# Mutating an antibody Fv against a CHC2 zinc finger protein

The target is a CHC2 zinc finger domain-containing protein from unclassified Faecalibacterium: MSLYQKIKSAITVRQVGEMYGMEPDRHGMVCCPFHSDSDPSMKLNDTYYYCFGCGANGDAIDLTAKLFDLNPRQAAEKLASDFGLDPDKPPANAIALPPPSAA

The starting Fv, numbered sequentially along each chain (H: heavy, L: light, target residues unprefixed): VH: QVQLVQSGGEVKKPGASVKVSCKASGYSFTSSMFSWVRQAPGQGLEWMGWILANSGTTNYEQKFQGRVTMTTDTSTGTAYMELRSLTSDDTAVYYCAREEPIKSEKTAGLFMVVWGQGTTVTVSS VL: DIQLTQSPDSLAVSLGERATINCKSSQSLLDDYDDIDDLAWYQQKPGQPPKLLIYWASRRLSGVPDRFSGSGSGTDFTLTISSLQAEDVAVYYCQQDLRELYTFGGGTKVDIK

Predicted complex (target, then binder):
């Protein structure tokens, strides 16, 4: 229905991390981009991320907002564009990115 | 160690709403995830949903979707659960639980380790 | 949704004897990308909140006595109390969090025979 709800239902936080160059391991663990971290401390789940080092957390929109220094609206619009989730366009006409492979 | 102190018991009529508070003390609230779990008299545990305190991100059990609202107030260190359109089936003890981070060498997770004392909500006509 | 079925509903065990509680999941709780089962066990005594005992199917939380052990993988899980003590009289619940939506089993009441 809303853009926010479409994003939450269509993509996982892990997929967002993979889209933007994070390389989660087979457990969903990745080095946190928000603090100095030499060991994986952030977990990318389906509906949220959580950094066990610094406590940073949130959903797909929050991750995108923090990665790109955007407000929530801008982050949602970026996700919709990058994942082809335009609410005003048929999904069949969107140029879909290949889904990332899980490690 | 963190302690969770919940608001006092409440008696409500069908159709009303209830808002239960859960005050966390001891340290940083903003890195916390809180779950709400209820238990009807003589019955088992029923998970209602969780909330991430910093972002306000929530995940609700399907049964409660549309009737429950979970919020936090970081300035007071308090988590809230509001349940609307109450019926007698909502008579239960309502628990908040703070999820604790646990890390192994391979992975990490959040687990319901610290529990509040429970809040009894009675819905009667 | 993932359903958890516990058996038995109740059991009575003599002091010092073994208690065995089963939990069966309608779907595998083993994560697609790791070797970790997203199953936990809780103890609840009358008038008290639940207490976490076991996480990731077999890991004992700090402070939990070593007579409690968890085993199993995939869909079939077991909580074992190797030598039942009087303070172990409680209801025990399994709980899953595979898809970040938690589900509890129906509970198993353990009493002294």
């Amino acid at each position: 229905m809303s853009l926010y709800q479409k994003i939450k239902s269509a993509i996982t936080v892990r997929q967002v991390g993979e889209m933007y160059g994070m390389e989660p391991d087979r457990h969903g663990m990745v080095c946190c981009p928000f603090h100095s971290d030499s060991d994986p401390s952030m977990k990318l789940n389906d509906t949220y991320y959580y950094c066990f080092g610094c406590g940073a957390n949130g959903d797909a929109i929050d991750l995108t907002a923090k990665l790109f220094d955007l407000n929530p609206r801008q982050a949602a619009e970026k996700l919709a564009s990058d994942f082809g989730l335009d609410p005003d366009k048929p999904p069949a006409n969107a140029i879909a990115l290949p889904p990332p492979s899980a490690a | 160690q963190v302690q969770l102190v919940q608001s006092g018991g409440e008696v409500k009529k069908p159709g009303a709403s209830v808002k239960v508070s859960c005050k966390a003390s001891g340290y940083s609230f903003t890195s916390s995830m809180f779950s709400w779990v209820r238990q009807a008299p003589g019955q088992g545990l029923e998970w209602m949903g969780w909330i991430l305190a910093n972002s306000g991100t929530t995940n609700y059990e399907q049964k409660f979707q549309g009737r429950v609202t979970m919020t936090t107030d970081t300035s007071t260190g308090t988590a809230y659960m509001e349940l609307r359109s109450l019926t007698s089936d909502d008579t239960a003890v309502y628990y908040c639980a703070r999820e604790e981070p646990i890390k192994s060498e391979k992975t990490a997770g959040l687990f319901m380790v610290v529990w509040g004392q429970g809040t009894t909500v009675t819905v009667s006509s | 949704d993932i359903q958890l079925t516990q058996s038995p509903d109740s059991l009575a065990v003599s002091l010092g004897e073994r208690a065995t509680i089963n939990c069966k999941s309608s779907q595998s709780l083993l994560d697609d990308y790791d070797d970790i089962d997203d199953l936990a066990w809780y103890q609840q005594k009358p008038g008290q909140p639940p207490k976490l005992l076991i996480y990731w199917a077999s890991r004992r939380l700090s402070g939990v006595p070593d007579r409690f052990s968890g085993s199993g993988s995939g869909t079939d899980f077991t909580l074992t109390i190797s030598s039942l003590q009087a303070e172990d009289v409680a209801v025990y619940y399994c709980q899953q969090d595979l898809r970040e939506l938690y589900t509890f089993g129906g509970g198993t009441k353990v009493d002294i025979k």

All structures and binding outcomes here are computer predictions, not measurements.

## H:N59S

H:N59, in CDR-H2, only grazes T47. What does a smaller serine do?

The mutation is predicted to be tolerated, with little change, and the starting design remains the incumbent. Serine makes no lasting contact. Nearby, H:T30 and H:N54 gain hydrogen bonds to N57 while H:L52 lets go of N57 and G58, so gains and losses may cancel.

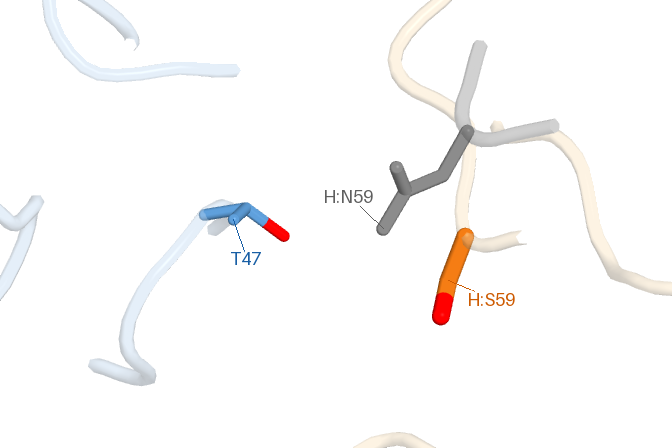
H:N59S near T47, with the old side chain gray, the new one orange and target residues blue. These views use one predicted model apiece and draw its polar contacts as dashes; the text goes by what most predictions agree on, which may be fewer bonds.

## H:S55N + H:L110Y

H:S55 brushes N57, G58 and D62, while H:L110 in CDR-H3 rests against Y48, Y50 and F52. How do larger side chains fare?

Together they are predicted to diminish binding sharply. No reliable bound arrangement emerges. Tyrosine may crowd the aromatic patch, but its effect cannot be separated from the asparagine's.

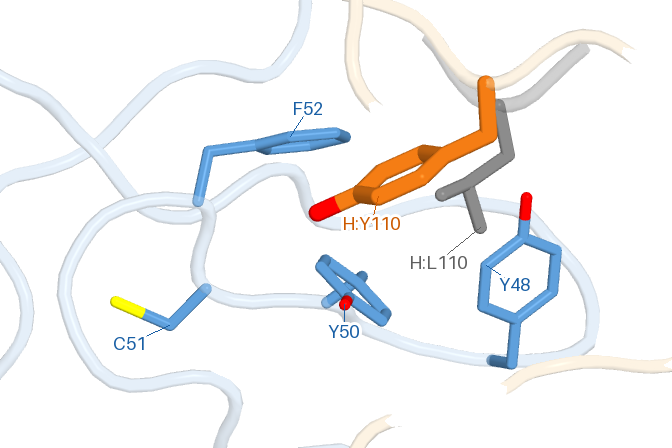
H:L110Y, overlaid on the earlier pose, beside Y48, Y50 and F52.

## H:L52P + L:Y33E

H:L52 lies against Y48, N57 and G58. L:Y33, in CDR-L1, touches R14 and hydrogen-bonds to R26 through its backbone. What follows from proline and glutamate?

This design is predicted to be severely damaging, and its placement on the target is uncertain. Glutamate could complement the arginines, but it gives up an aromatic surface, and proline may distort CDR-H2. Either could be responsible.

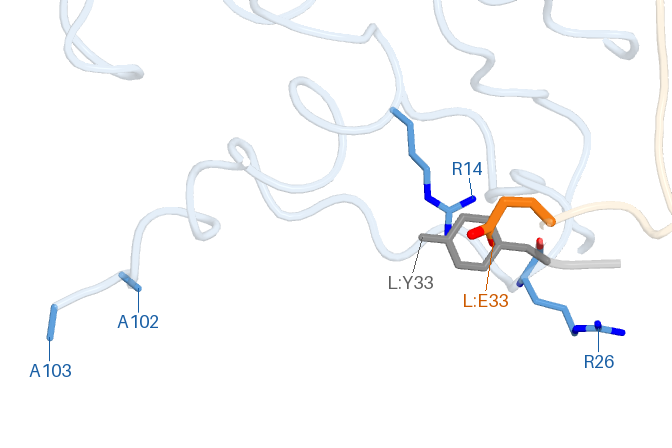
L:Y33E with R14 and R26.

## H:L110D

Suppose the leucine contacting Y48, Y50 and F52 becomes aspartate, with nothing else changed. What is the effect?

Binding is predicted to diminish greatly, and no dependable complex is modelled. Aspartate is short, charged and costly to strip of water, so it probably cannot replace a hydrophobic side chain against these rings.

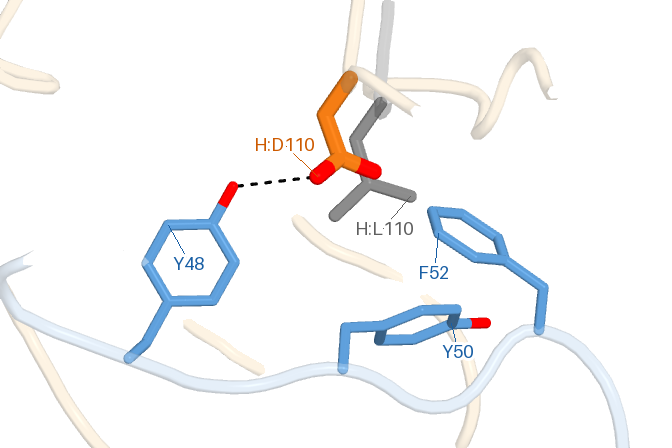
H:L110D with Y48, Y50 and F52.

## H:S55G + L:E100L

H:S55 makes only glancing contacts. L:E100, in CDR-L3, touches N45, D46 and Y48 and hydrogen-bonds to T47 and the backbone of D46 and T47, although its charge lies near that of D46. How do glycine and an uncharged leucine compare?

The pair is predicted to be highly damaging, leaving no trustworthy pose. Leucine removes the charge repulsion, but its side chain cannot form hydrogen bonds, which may matter more. Glycine could also loosen CDR-H2.

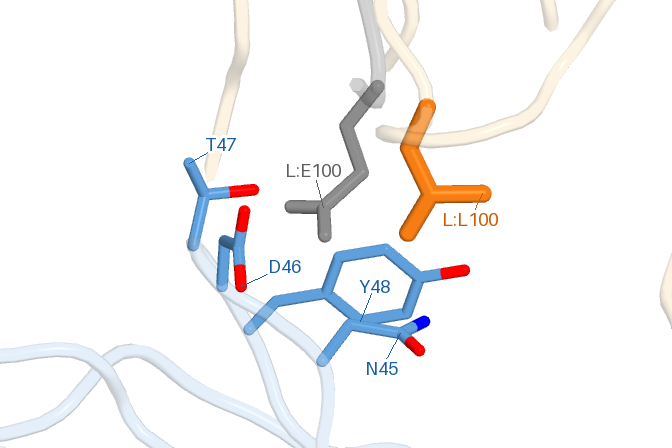
L:E100L with N45, D46, T47 and Y48.

## H:M33E + H:T107I

H:M33 in CDR-H1 leans on Y48, and H:T107 in CDR-H3 touches H27 and hydrogen-bonds to K43. What if the first becomes charged and the second hydrophobic?

These mutations are predicted to diminish binding steeply. The new contacts cannot be assigned with confidence. Plausibly, glutamate makes a poor partner for the Y48 ring, or K43 misses the threonine hydroxyl, or both.

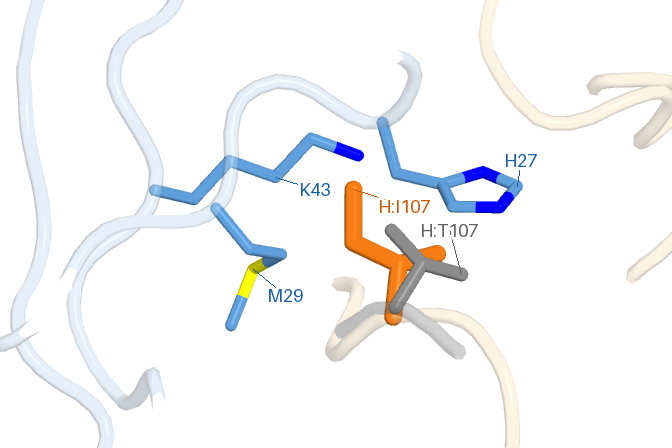
H:T107I, overlaid on the earlier pose, with H27, M29 and K43.

## L:E100D

L:E100 hydrogen-bonds to the loop at D46 and T47 while sitting near the negative charge of D46. What happens when it is one methylene shorter?

The mutation is predicted to boost binding, and this design becomes the incumbent. Aspartate keeps the bonds to T47 and to the backbone of both residues, and it fits against T47 and Y48. The close approach of like charges is gone, suggesting that the shorter acid holds the same loop with less repulsion.

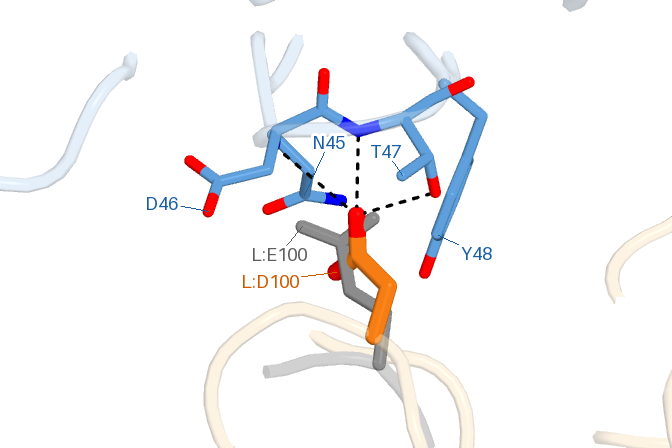
L:E100D with N45, D46, T47 and Y48.

## L:D34S + L:R99Y

In the incumbent, L:D34 touches and hydrogen-bonds to H27, and L:R99 forms a salt bridge with D46. What comes of making both neutral?

The combination is predicted to be very damaging. Serine stays against H27, now bonding through its backbone, but tyrosine scarcely reaches D46. The lost salt bridge is the likelier cause, though neither mutation is tested alone.

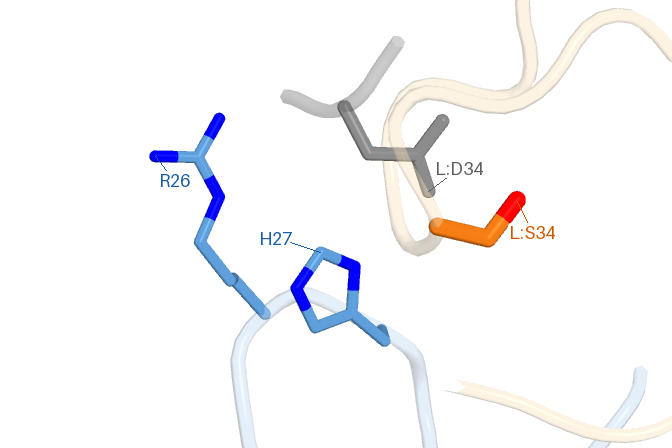
L:D34S near R26 and H27, with the old binder overlaid on the new pose.

## L:D100Y

L:D100 hydrogen-bonds to the loop at D46 and T47 and also touches Y48. How does an aromatic side chain serve here?

Tyrosine is predicted to diminish binding by a wide margin. It lies against N45 and Y48 but makes none of the aspartate's hydrogen bonds. This loop appears to need a compact acceptor more than a ring.

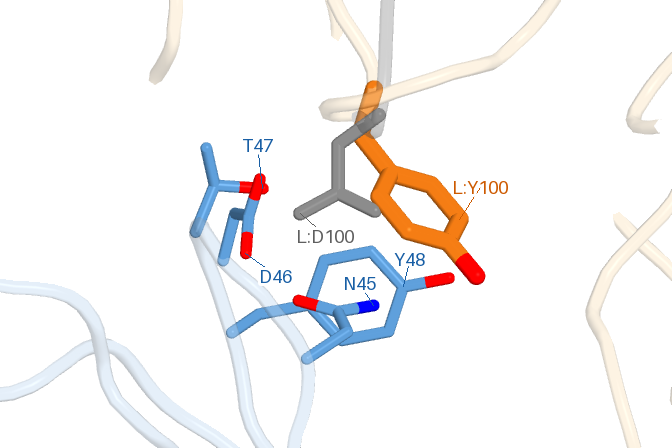
L:D100Y with N45, D46, T47 and Y48.

## H:L110I + L:D100F

H:L110 meets Y48, Y50 and F52, while L:D100 bonds to the neighbouring loop. What do isoleucine and phenylalanine bring?

The design is predicted to be strongly damaging, with no well-defined binding mode. Phenylalanine cannot supply the aspartate's hydrogen bonds, which fits the tyrosine result, although the altered branching at H:110 may contribute.

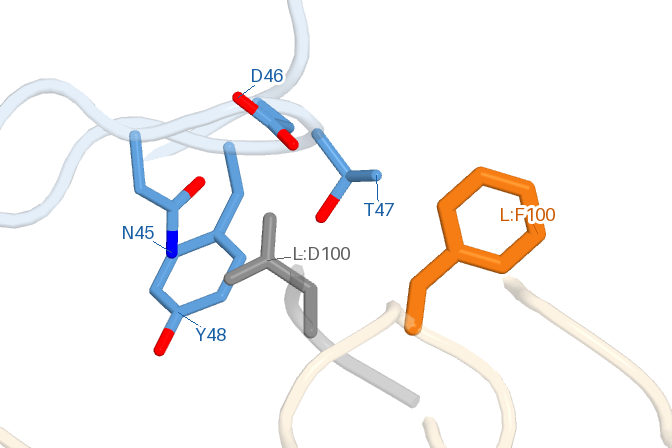
L:D100F with N45, D46, T47 and Y48.

## H:L52F

H:L52, in CDR-H2, contacts Y48, N57 and G58. What does a larger hydrophobic residue change?

Phenylalanine is predicted to diminish binding. It retains those partners and adds Y50, so the contacts do not explain the loss. One possibility is that accommodating the rigid ring strains its surroundings.

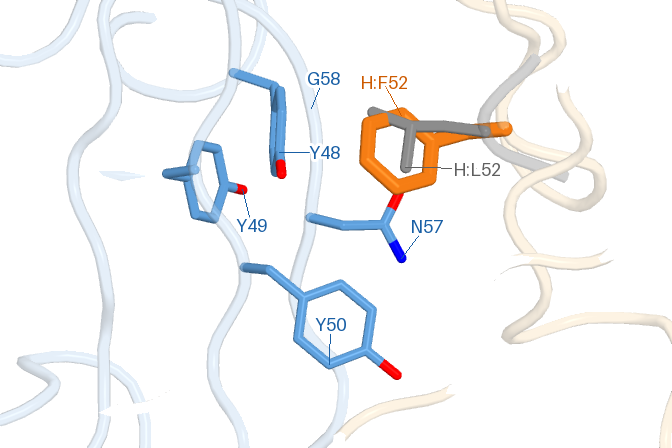
H:L52F with Y48, Y50, N57 and G58.

## H:E99H + H:A108L

Both positions lie in CDR-H3. H:E99 has no persistent target contact, while H:A108 touches M29 and F52 and hydrogen-bonds to K43 through its backbone. How do histidine and leucine perform?

The pair is predicted to be advantageous and joins L:E100D in the new incumbent. Histidine likewise makes no lasting contact. Leucine loses the backbone bond but spreads across M29, K43, Y50 and F52. Elsewhere, H:S55 gains a hydrogen bond to D62, H:T57 gains one to D59, and H:S31 reaches G55. H:L52 releases Y48 and N57, and H:L110 releases F52.

Fuller coverage of a largely hydrophobic surface is a plausible reason, but an indirect effect of H:E99H on the loop cannot be excluded.

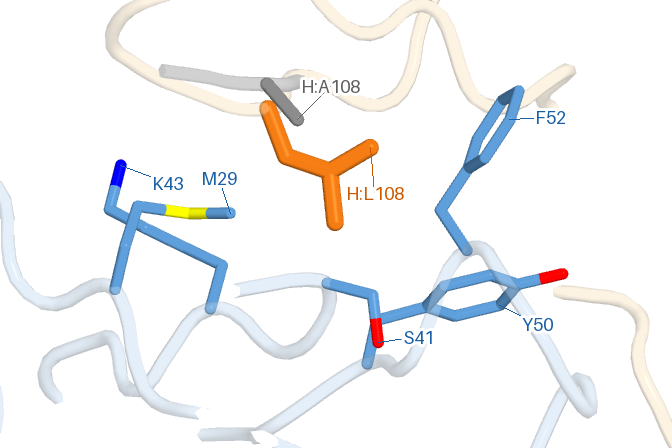
H:A108L with M29, K43, Y50 and F52.

## H:S31T + H:K106H

H:S31 in CDR-H1 touches G55 and hydrogen-bonds to Y50 through its backbone, and H:K106 in CDR-H3 rests on H27. What difference do threonine and histidine make?

The combination is predicted to be tolerated without clear gain, so the incumbent stays. Both new residues keep the old contacts, probably because a backbone bond and simple surface contact demand little of these side chains.

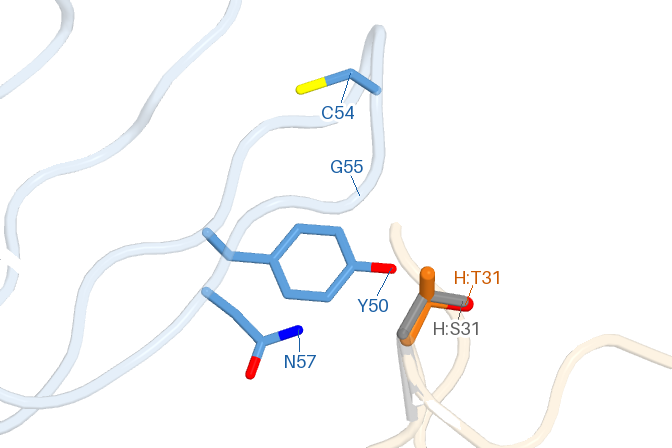
H:S31T with Y50, C54, G55 and N57.

## H:S55H + H:L110I

H:S55 now hydrogen-bonds to D62, and H:L110 sits against Y48 and Y50. What results from a ring at the first position and different branching at the second?

This design is predicted to be damaging and is not carried forward. Histidine touches D62 without the hydrogen bond, while isoleucine keeps both tyrosines. L:R99 gains packing against D46, but the bonds from H:T57 to D59 and from L:D100 to N45 disappear. The thinner polar network may explain the decline, with either mutation possibly contributing.

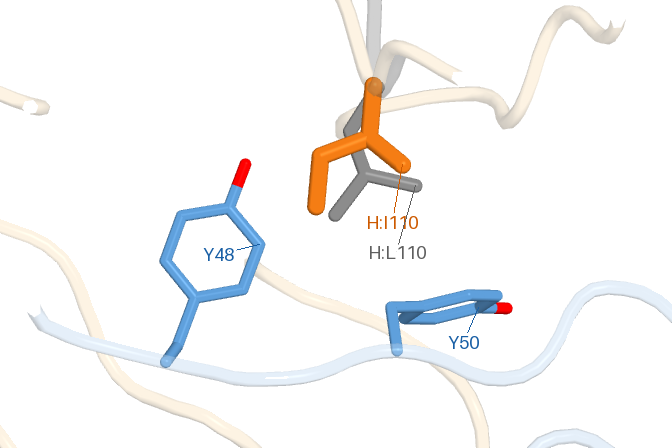
H:L110I with Y48 and Y50.

## H:E99H + H:A108L + L:E100D

The best design carries these mutations, which together are predicted to boost binding greatly over the start, with a confidently modelled interface: VH: QVQLVQSGGEVKKPGASVKVSCKASGYSFTSSMFSWVRQAPGQGLEWMGWILANSGTTNYEQKFQGRVTMTTDTSTGTAYMELRSLTSDDTAVYYCARHEPIKSEKTLGLFMVVWGQGTTVTVSS VL: DIQLTQSPDSLAVSLGERATINCKSSQSLLDDYDDIDDLAWYQQKPGQPPKLLIYWASRRLSGVPDRFSGSGSGTDFTLTISSLQAEDVAVYYCQQDLRDLYTFGGGTKVDIK

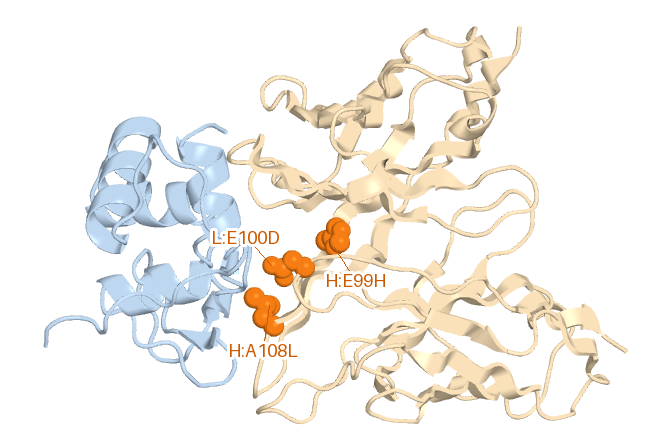
The final complex, with the target pale blue, the binder pale orange and the side chains of H:E99H + H:A108L + L:E100D as orange spheres.

The predictions favor hydrophobic cover over Y48, Y50, F52 and M29, supplied by H:M33, H:W50, H:P101, H:L108 and H:L110. Leucine suits H:110 far better than aspartate does, and leucine at H:108 is favored in the company of H:H99.

At the loop from N45 to Y48, they favor a short, acidic hydrogen-bond acceptor at L:100 and, less certainly, a positive partner for D46 at L:99. Small hydroxyl side chains at H:55, H:57 and H:107 provide modelled bonds to D62, D59 and K43, while H:31 and H:106 allow some variation.

They argue against aspartate at H:110, aromatic or purely hydrophobic residues at L:100, and phenylalanine at H:52. Proline at H:52, glutamate at H:33 or L:33, and loss of the hydroxyl at H:55 or H:107 also warrant caution, although that evidence comes only from paired mutations.